# An antibody Fv against the phosphatase TM_1254

The surface this antibody covered on the phosphorylated carbohydrates phosphatase TM_1254 was mostly helical, with a little strand and loop, and it mixed exposed hydrophobic side chains with charged ones. All structures and changes in binding described here were computed, not measured.

Target sequence: MRGAIFDVDGTLLDSMQVWWDVVVDFFKEHGVELPYEEAKEYKEMTMNESIPTIKNRLNLDLSFEELSNTFMHMGLKQYETTVPLKKGADKYLKKLHNSGIKIAIATSGYEELCKTAFTRLGVWNYIDACAFSSEVGVNKSNPDVYLLAAKRIGIPPEECTVFEDITTGIGGAKKGGFSTCAIFDETNADETDALKQLSDHYITGWEELL

Starting design: VH: QVQLQESGPGLVKPSETLSLTCTVSGFSIDLPALHWVRQAPGKGLEWLGVIFISGETKYNTPFTSRLTISVDTSKNQFSLKLSSVTAADTAVYYCARQEAEYLDHWGQGTLVTVSS VL: EIVLTQSPDFQSVTPKEKVTITCRASQSVFLSFHWYQQKPDQSPKLLIKHYSRLESGIPSRFSGSGSGTDFTLTINSLEAEDAATYYCQQSLNYPWTFGQGTKLEIK

Backbone model:
Amino acid sequence: MRGAIFDVDGTLLDSMQVWWDVVVDFFKEHGVELPYEEAKEYKEMTMNESIPTIKNRLNLDLSFEELSNTFMHMGLKQYETTVPLKKGADKYLKKLHNSGIKIAIATSGYEELCKTAFTRLGVWNYIDACAFSSEVGVNKSNPDVYLLAAKRIGIPPEECTVFEDITTGIGGAKKGGFSTCAIFDETNADETDALKQLSDHYITGWEELL
Amino acid sequence: QVQLQESGPGLVKPSETLSLTCTVSGFSIDLPALHWVRQAPGKGLEWLGVIFISGETKYNTPFTSRLTISVDTSKNQFSLKLSSVTAADTAVYYCARQEAEYLDHWGQGTLVTVSS
Amino acid sequence: EIVLTQSPDFQSVTPKEKVTITCRASQSVFLSFHWYQQKPDQSPKLLIKHYSRLESGIPSRFSGSGSGTDFTLTINSLEAEDAATYYCQQSLNYPWTFGQGTKLEIK
């Protein structure tokens, strides 16, 4: 392995908590300490599904759009302030960097969020290149974003490993001729058996590779 | 230094094909997505389309039957062809480079007039 | 298609004034929102990316703010060289779209 290509959300960042942290913080700002079990129920909802319920729960006189914009802004702030790395991700990135392995990210997320979060978390200097799905015009079921990442670090796909948390991304990476390593993420627990079958390697956490 | 420069005929007859070339320097043409944008005299900017590094294209809806964007990596050029032109296609045509999801470098623009 | 509506269409301004330009999207565009500056007889120039991040080399008197559907470009102390047309742009969905433009002229 001469190149390592990482997904961001659910792979390097523990970002699945952003939505329910936003909900809990929003209720707290309105004077309500939301019980954990109720906050957990919002985790199972889309933003659109949750907004009418929250409006009724807090008796808000806000439009759907006003509340939707508020939640998106709060989510952005989480990336700027609180979203953590997955345990051991910083140590693994440092290990690869010190070994001379080129590191790229390949994400469907936004450049600004990735840069902001990784700079705050002290790992941005390990990232040699980025590739965004917007640059290739197709989603991660296709290999294009991973191929772009590999090209930008100057390492051929057969000498790279792609690290992902979902079957769609692992499938895309395999189509590009990459070695694949899936990592557990709680939000994708229902995909674990499929990930183990599709991927060359499966890990439950970054500490397994230290 | 990143540079893009449009070239082509300044005058095109109605019903003919408008053909433009953008010559690039200071970057590898096969790394970024590449765009065409136009601006009719006294009007706003209109996005025409994009070509990705794969060779795939996306075009603005009114142009899907008339527009072709292509790349010649050996010449560091990408091209626009717009068929069956009318006076409504009179505009300044810009080529532009995508970084992330925005257009960070633009050509100087070339005016194309559609007139008999 | 996502429609961007700028306001005002035109503004006559005095140097050192604070100037604000707004852009409203027909649906949420999240971070996929950018501002361009076009001076007379010039090509557009990227000014602000991801609604609030200044492009390298852009003076700090320019700032962007907003969220989702409503965005604002601010010039805190206008200089004569800022006389231009300003365009908002979304990159969330194809086709990419621009606002109709806001022209600033010096009194």
């Amino acid at each position: 392995m001469r190149g390592a290509i990482f997904d961001v959300d659910g792979t390097l960042l523990d970002s699945m908590q952003v939505w329910w942290d936003v909900v809990v913080d929003f209720f707290k700002e309105h004077g309500v300490e939301l019980p954990y079990e109720e906050a957990k129920e919002y985790k199972e909802m889309t933003m659109n599904e949750s907004i009418p319920t929250i409006k009724n729960r807090l008796n808000l006189d806000l439009s759907f759009e006003e509340l939707s914009n508020t939640f998106m802004h709060m989510g952005l702030k989480q990336y700027e302030t609180t979203v953590p790395l997955k345990k051991g991700a910083d140590k693994y990135l440092k290990k690869l960097h010190n070994s001379g392995i080129k590191i790229a990210i390949a994400t469907s997320g936004y450049e600004e969020l990735c840069k902001t979060a990784f700079t705050r978390l002290g790992v941005w200097n390990y990232i040699d290149a980025c590739a965004f799905s917007s640059e290739v015009g197709v989603n991660k079921s296709n290999p294009d974003v991973y191929l772009l990442a590999a090209k930008r670090i100057g390492i051929p796909p057969e000498e790279c490993t792609v690290f992902e948390d979902i079957t769609t991304g692992i499938g895309g990476a395999k189509k590009g001729g990459f070695s694949t390593c899936a990592i557990f993420d709680e939000t994708n627990a229902d995909e674990t058996d499929a990930l183990k079958q599709l991927s060359d390697h499966y890990i439950t956490g970054w500490e397994e590779l230290l | 230094q990143v540079q893009l420069q449009e070239s082509g005929p300044g005058l095109v007859k109605p019903s003919e094909t408008l053909s433009l070339t953008c010559t690039v320097s200071g970057f590898s043409i096969d790394l970024p997505a590449l765009h065409w944008v136009r601006q009719a005299p006294g009007k706003g900017l209109e996005w025409l389309g994009v070509i990705f590094i794969s060779g795939e294209t996306k075009y603005n809806t009114p142009f899907t039957s008339r527009l072709t964007i292509s790349v010649d990596t050996s010449k560091n050029q990408f091209s626009l062809k717009l068929s069956s032109v009318t006076a409504a296609d009179t505009a300044v045509y810009y080529c532009a480079r995508q970084e992330a999801e925005y257009l960070d470098h633009w050509g100087q623009g070339t005016l194309v007039t559609v007139s008999s | 298609e996502i429609v961007l509506t700028q306001s005002p269409d035109f503004q006559s301004v005095t140097p050192k004034e604070k100037v604000t330009i707004t852009c409203r999207a027909s649906q949420s565009v999240f971070l996929s929102f950018h501002w361009y500056q076009q001076k007379p007889d010039q090509s557009p120039k990227l000014l602000i990316k991801h609604y609030s991040r200044l492009e390298s080399g852009i003076p700090s008197r320019f700032s962007g703010s907003g969220s989702g559907t409503d965005f604002t470009l601010t010039i805190n102390s206008l200089e004569a060289e800022d006389a231009a047309t300003y365009y908002c742009q979304q990159s969330l969905n194809y086709p990419w779209t621009f606002g109709q433009g806001t022209k600033l002229e010096i009194k």

Numbering runs sequentially along each chain. Antibody residues are marked VH or VL, and unmarked residues belong to the target.

At the start, CDR-H1 met K151, CDR-H2 lay over E135 to G137, and CDR-H3 reached E111 and S134. CDR-L1 covered M72, L76 and Y110, while CDR-L2 faced E112. This design served as the first lead.

## Design 1

VH F52N replaced a CDR-H2 ring lying on E135, V136 and G137, and VL L31F enlarged a CDR-L1 leucine touching L76, Y110 and L113. The predicted effect was strongly negative. No reliable pose emerged, so neither replacement could be singled out.

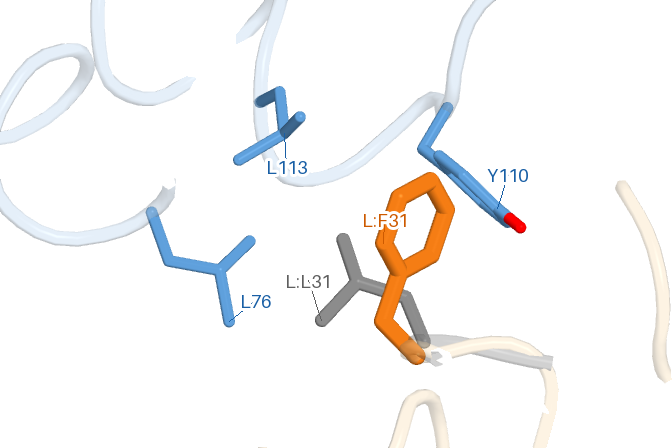
VL L31F, laid onto the earlier pose near L76, Y110 and L113, with the old side chain gray, the new one orange and target residues blue. Only one of the repeated predictions is pictured each time, with dashes for its possible hydrogen bonds; the discussion ignores those that don't recur across predictions.

## Design 2

In CDR-L1, VL V29L changed a residue without steady contact, and VL F30D replaced a ring against M72, L76 and Y110. The pair came out far behind in the prediction. The leucine stayed unengaged and the aspartate kept only M72, probably because a short, charged side chain suited this hydrophobic patch poorly.

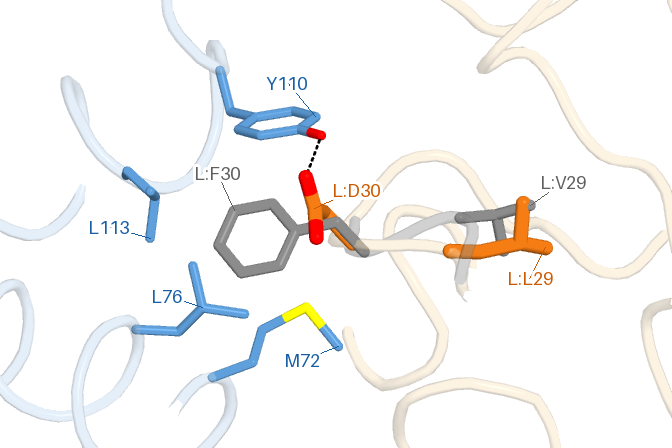
VL F30D and VL V29L, with M72, L76, Y110 and L113.

## Design 3

In CDR-L2, VL S52F replaced an unengaged serine, and VL R53W an arginine salt-bridged to E112. This design came out ahead in the prediction and became the current lead. The phenylalanine met H73 and L76, the tryptophan covered E112 and L113, and VL K49 took over the salt bridge. Either ring may have helped by burying more surface.

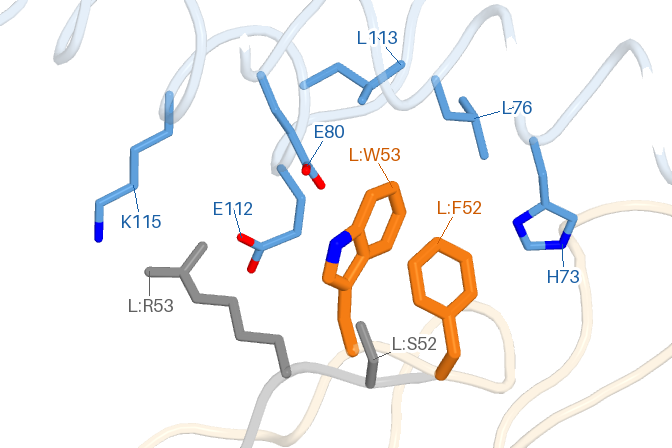
VL R53W and VL S52F, with H73, L76, E80, E112, L113 and K115.

## Design 4

VH K58L replaced a CDR-H2 lysine grazing G137, while VL W53L shrank the tryptophan on E112 and L113. The predicted effect was large and negative. The antibody could not be placed with confidence, leaving no contacts to explain why.

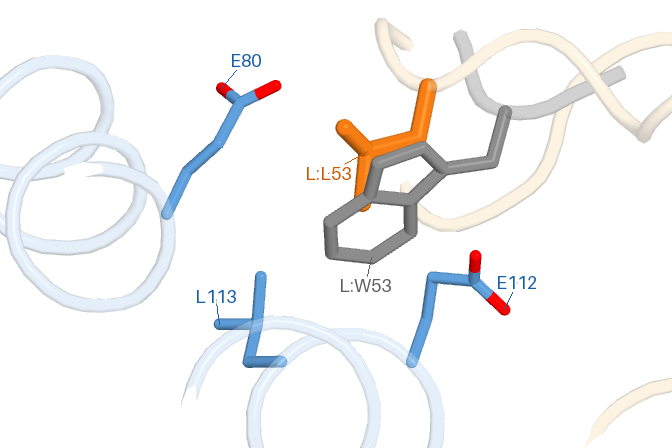
VL W53L, with E80, E112 and L113.

## Design 5

VH Q98W replaced a CDR-H3 glutamine hydrogen-bonded to the S134 backbone, and VL F30Y added a hydroxyl to a ring now just brushing S68 and M72. In the prediction, the design fell far behind. Its pose was uncertain, so crowding by the tryptophan was only a guess.

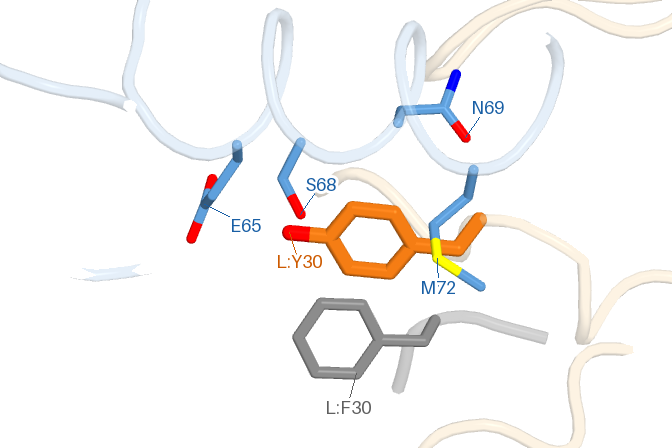
VL F30Y, with E65, S68, N69 and M72.

## Design 6

VH A100G trimmed a CDR-H3 alanine that touched E111 and bonded through its backbone to S134. VL H50Y replaced a CDR-L2 histidine resting on Y110 and hydrogen-bonded to E111. Together they had a strongly negative predicted effect. The glycine kept its backbone bond and the tyrosine met Y110 and E112, but both positions lost E111, a plausible cause.

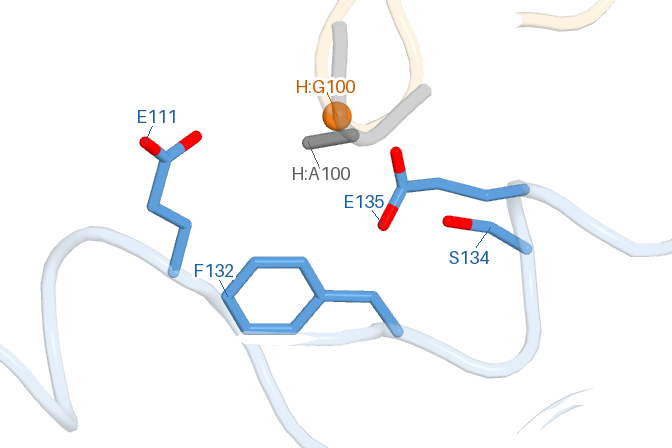
VH A100G, with E111, F132, S134 and E135.

## Design 7

VH S54F enlarged a CDR-H2 serine skimming D144, and VL W53R returned the tryptophan on E112 and L113 to arginine. The predicted effect was positive, and both replacements joined VL S52F in the current lead. The new ring lay against D144 and L147, while the arginine took back the E112 salt bridge from VL K49. Added packing may have helped, though neither replacement was tested alone.

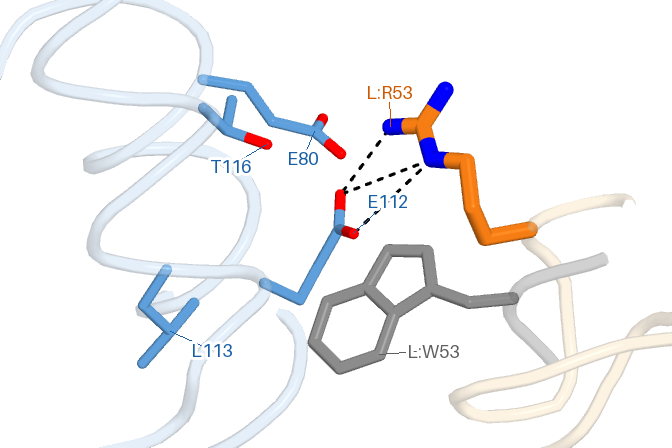
VL W53R, with E80, E112, L113 and T116.

## Design 8

VL L31F replaced the leucine on Y110, E112 and L113, and VL R53K the arginine paired with E112. This combination came out far behind in the prediction. The ring touched L76 and Y110 but missed E112 and L113, and the lysine met E112 without a salt bridge. Shape and reach apparently mattered even within a chemical class.

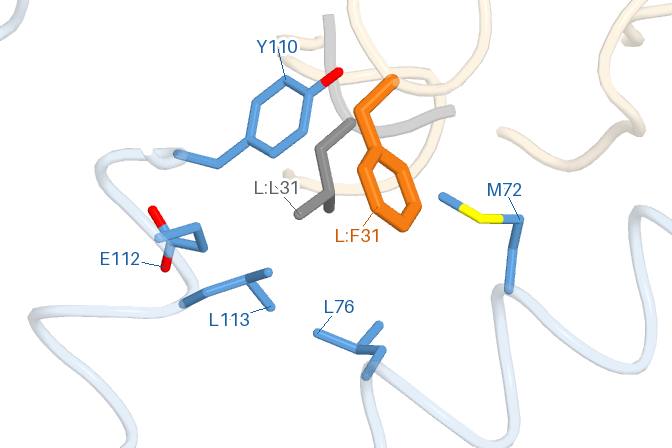
VL L31F, with M72, L76, Y110, E112 and L113.

## Design 9

VL V29F enlarged the unengaged valine, and VL H50N replaced the histidine bonded to E111 and touching E112. The prediction put this design about level with the current lead, which was kept. The phenylalanine grazed N69 and H73, and the asparagine only brushed E112. The histidine's bond was perhaps dispensable, or offset by new packing elsewhere.

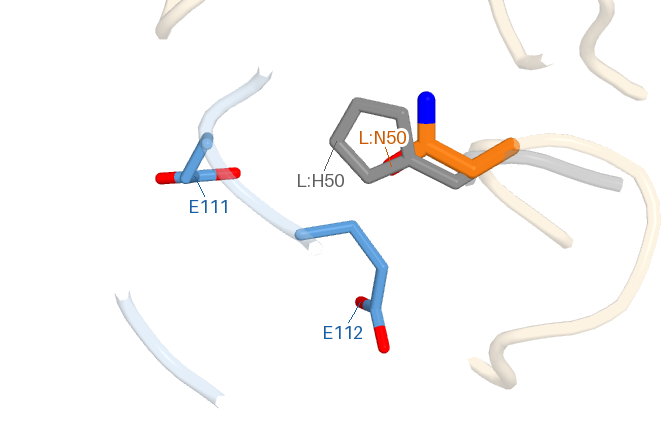
VL H50N, with E111 and E112.

## Design 10

VH Y102N shortened a CDR-H3 tyrosine that leaned on and hydrogen-bonded to E111, while VL L92Y replaced a CDR-L3 leucine grazing Y110. The predicted effect was strongly negative. Neither new residue held a steady contact, and VL F30 lost H73 and Y110. Asparagine was probably too short to reach E111.

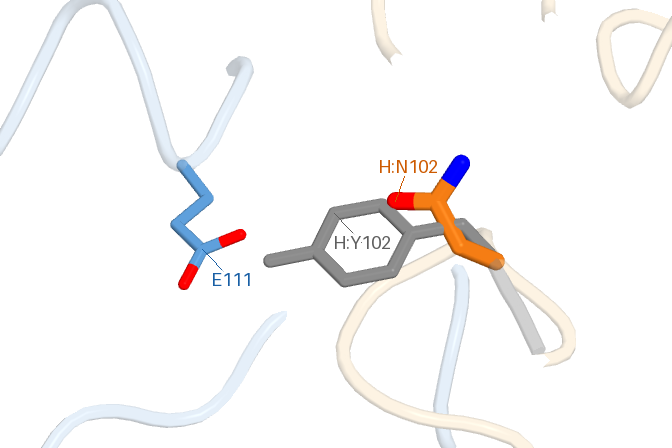
VH Y102N, with E111.

## Design 11

VH Y102R put a positive charge in place of the tyrosine on E111, and VL L31D a negative one in place of the leucine on Y110, E112 and L113. The pair landed far behind in the prediction. There was no trustworthy pose, although an aspartate would be expected to repel E112 and pack poorly.

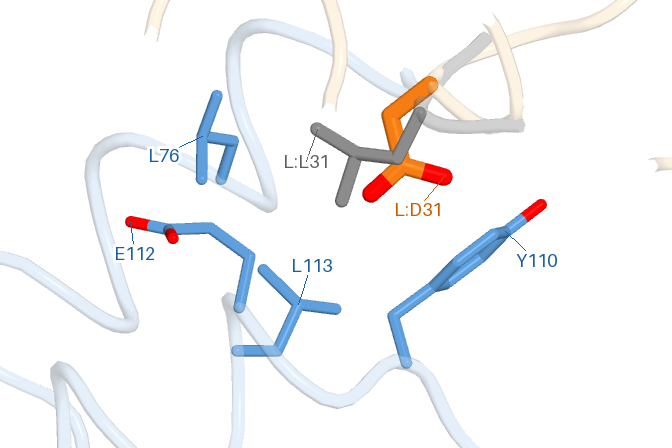
VL L31D, laid onto the earlier pose near L76, Y110, E112 and L113.

## Design 12

VH P32Y in CDR-H1 and VH E56R in CDR-H2 replaced residues with no steady target contact. The design came out ahead in the prediction, and both were carried into the current lead. The tyrosine grazed R152, while the arginine lay on V138 and formed a salt bridge with D144. VH L31 also gained a backbone hydrogen bond to R152. Reversing the charge near an aspartate plausibly helped, but so might replacing the proline.

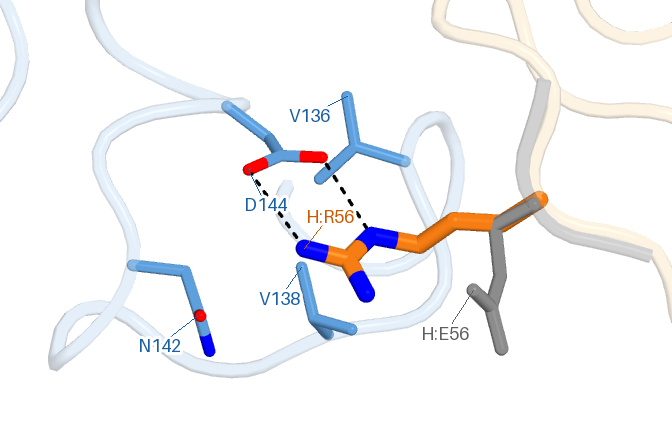
VH E56R, with V136, V138, N142 and D144.

## Design 13

VH E101G removed a CDR-H3 side chain brushing Y110 and S134, and VL R53N neutralized the arginine paired with E112. A large negative effect was predicted. The glycine still grazed S134, and the asparagine offered E112 a hydrogen bond. Lost charge pairing, a looser CDR-H3, or both may have been responsible.

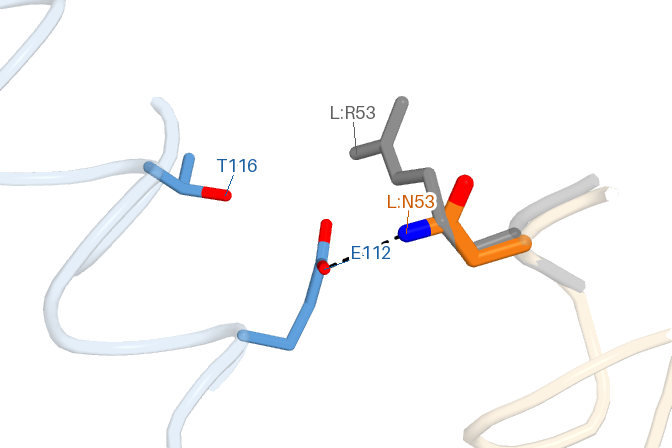
VL R53N, with E112 and T116.

## Design 14

VL L31K replaced the leucine on Y110, E112 and L113, and VL Y51D a CDR-L2 tyrosine hydrogen-bonded to H73. The prediction left this design far behind. The lysine merely skimmed L76, and the aspartate had no steady partner. As in design 11, a charge seemed a poor substitute for the leucine's packing.

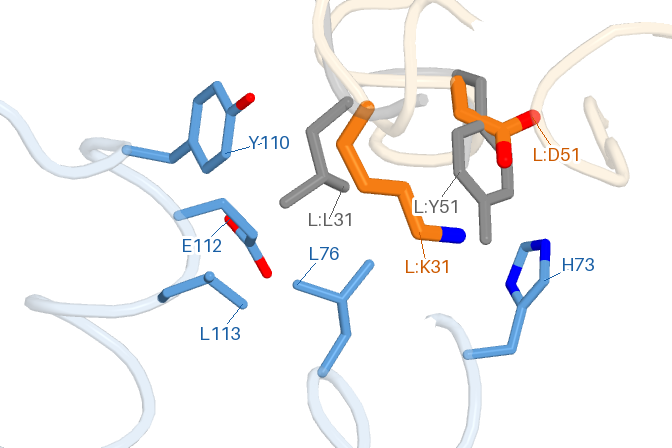
VL L31K and VL Y51D, with H73, L76, Y110, E112 and L113.

## Design 15

VL F30M replaced the ring on M72, H73 and Y110, and VL F52H the ring now resting on E112. The predicted effect was negative. Methionine still covered M72, L76 and Y110, but the histidine scarcely reached E112 and VL Y51 lost its bond to H73. Looser CDR-L2 contact may have contributed.

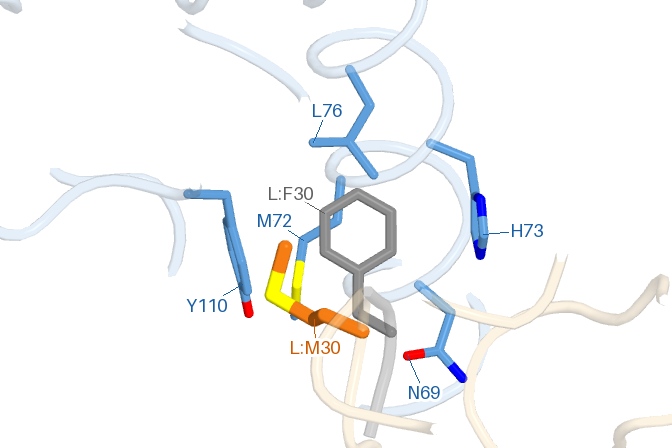
VL F30M, with N69, M72, H73, L76 and Y110.

## Design 16

VH R56K exchanged the arginine on V138 and D144, while VL F52N replaced the ring on E112. This design came out behind in the prediction. Lysine kept both the packing and the salt bridge, whereas asparagine lost contact and nearby VL contacts with E111 and E112 lapsed. That pointed tentatively to the VL replacement.

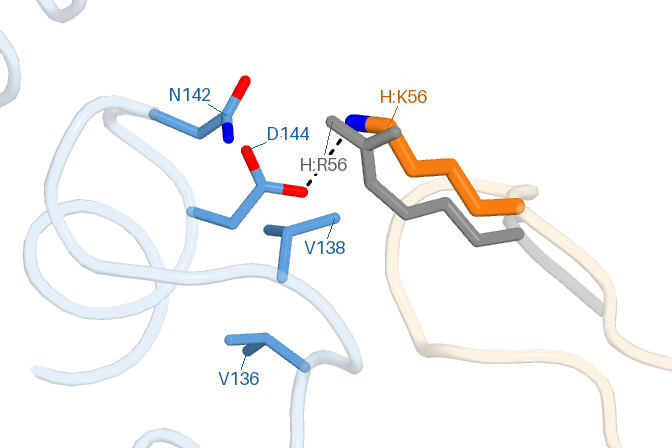
VH R56K, with V136, V138, N142 and D144.

## Design 17

VH F52L replaced the ring spanning E135, V136 and G137, and VL F52S the ring on E112. The predicted effect was strongly negative. Leucine reached only V136 and serine held no steady contact, suggesting that the smaller side chains left too much surface uncovered.

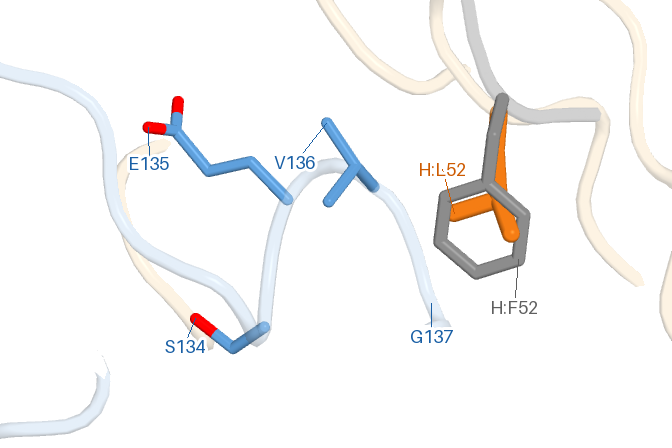
VH F52L, with S134, E135, V136 and G137.

## What the target favored

Design 12 was the best overall, far ahead of the start in the prediction. It carried VH P32Y, VH S54F, VH E56R and VL S52F.

Final design: VH: QVQLQESGPGLVKPSETLSLTCTVSGFSIDLYALHWVRQAPGKGLEWLGVIFIFGRTKYNTPFTSRLTISVDTSKNQFSLKLSSVTAADTAVYYCARQEAEYLDHWGQGTLVTVSS VL: EIVLTQSPDFQSVTPKEKVTITCRASQSVFLSFHWYQQKPDQSPKLLIKHYFRLESGIPSRFSGSGSGTDFTLTINSLEAEDAATYYCQQSLNYPWTFGQGTKLEIK

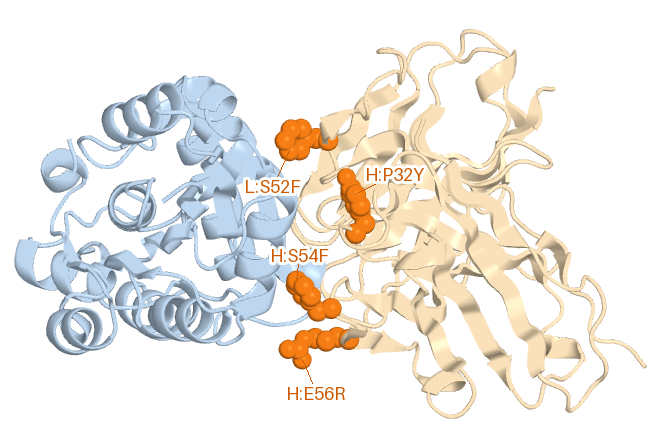
The final complex, with the target pale blue, the binder pale orange and side chains that differ from the start as orange spheres.

Because replacements came in pairs, preferences at single positions remained inferences. In CDR-H2, the predictions favored aromatic rings at VH 52, over E135 to G137, and at VH 54, against D144, L147 and L148, with a positive side chain at VH 56 to pair with D144. In CDR-H3, they favored keeping VH Q98, VH A100 and VH Y102 around S134 and E111. VH D30 paired with K151 but was never varied.

On VL, they favored phenylalanine at position 30 and leucine at 31 for the hydrophobic surface around Y110, tyrosine at 51 for H73, and phenylalanine at 52 with arginine at 53 beside E112. They disfavored designs that put a charge at VL 30 or VL 31, enlarged VL 31 to a ring, introduced glycine into CDR-H3, or traded the contacting aromatic side chains at VH 52, VH 102 and VL 52 for smaller ones.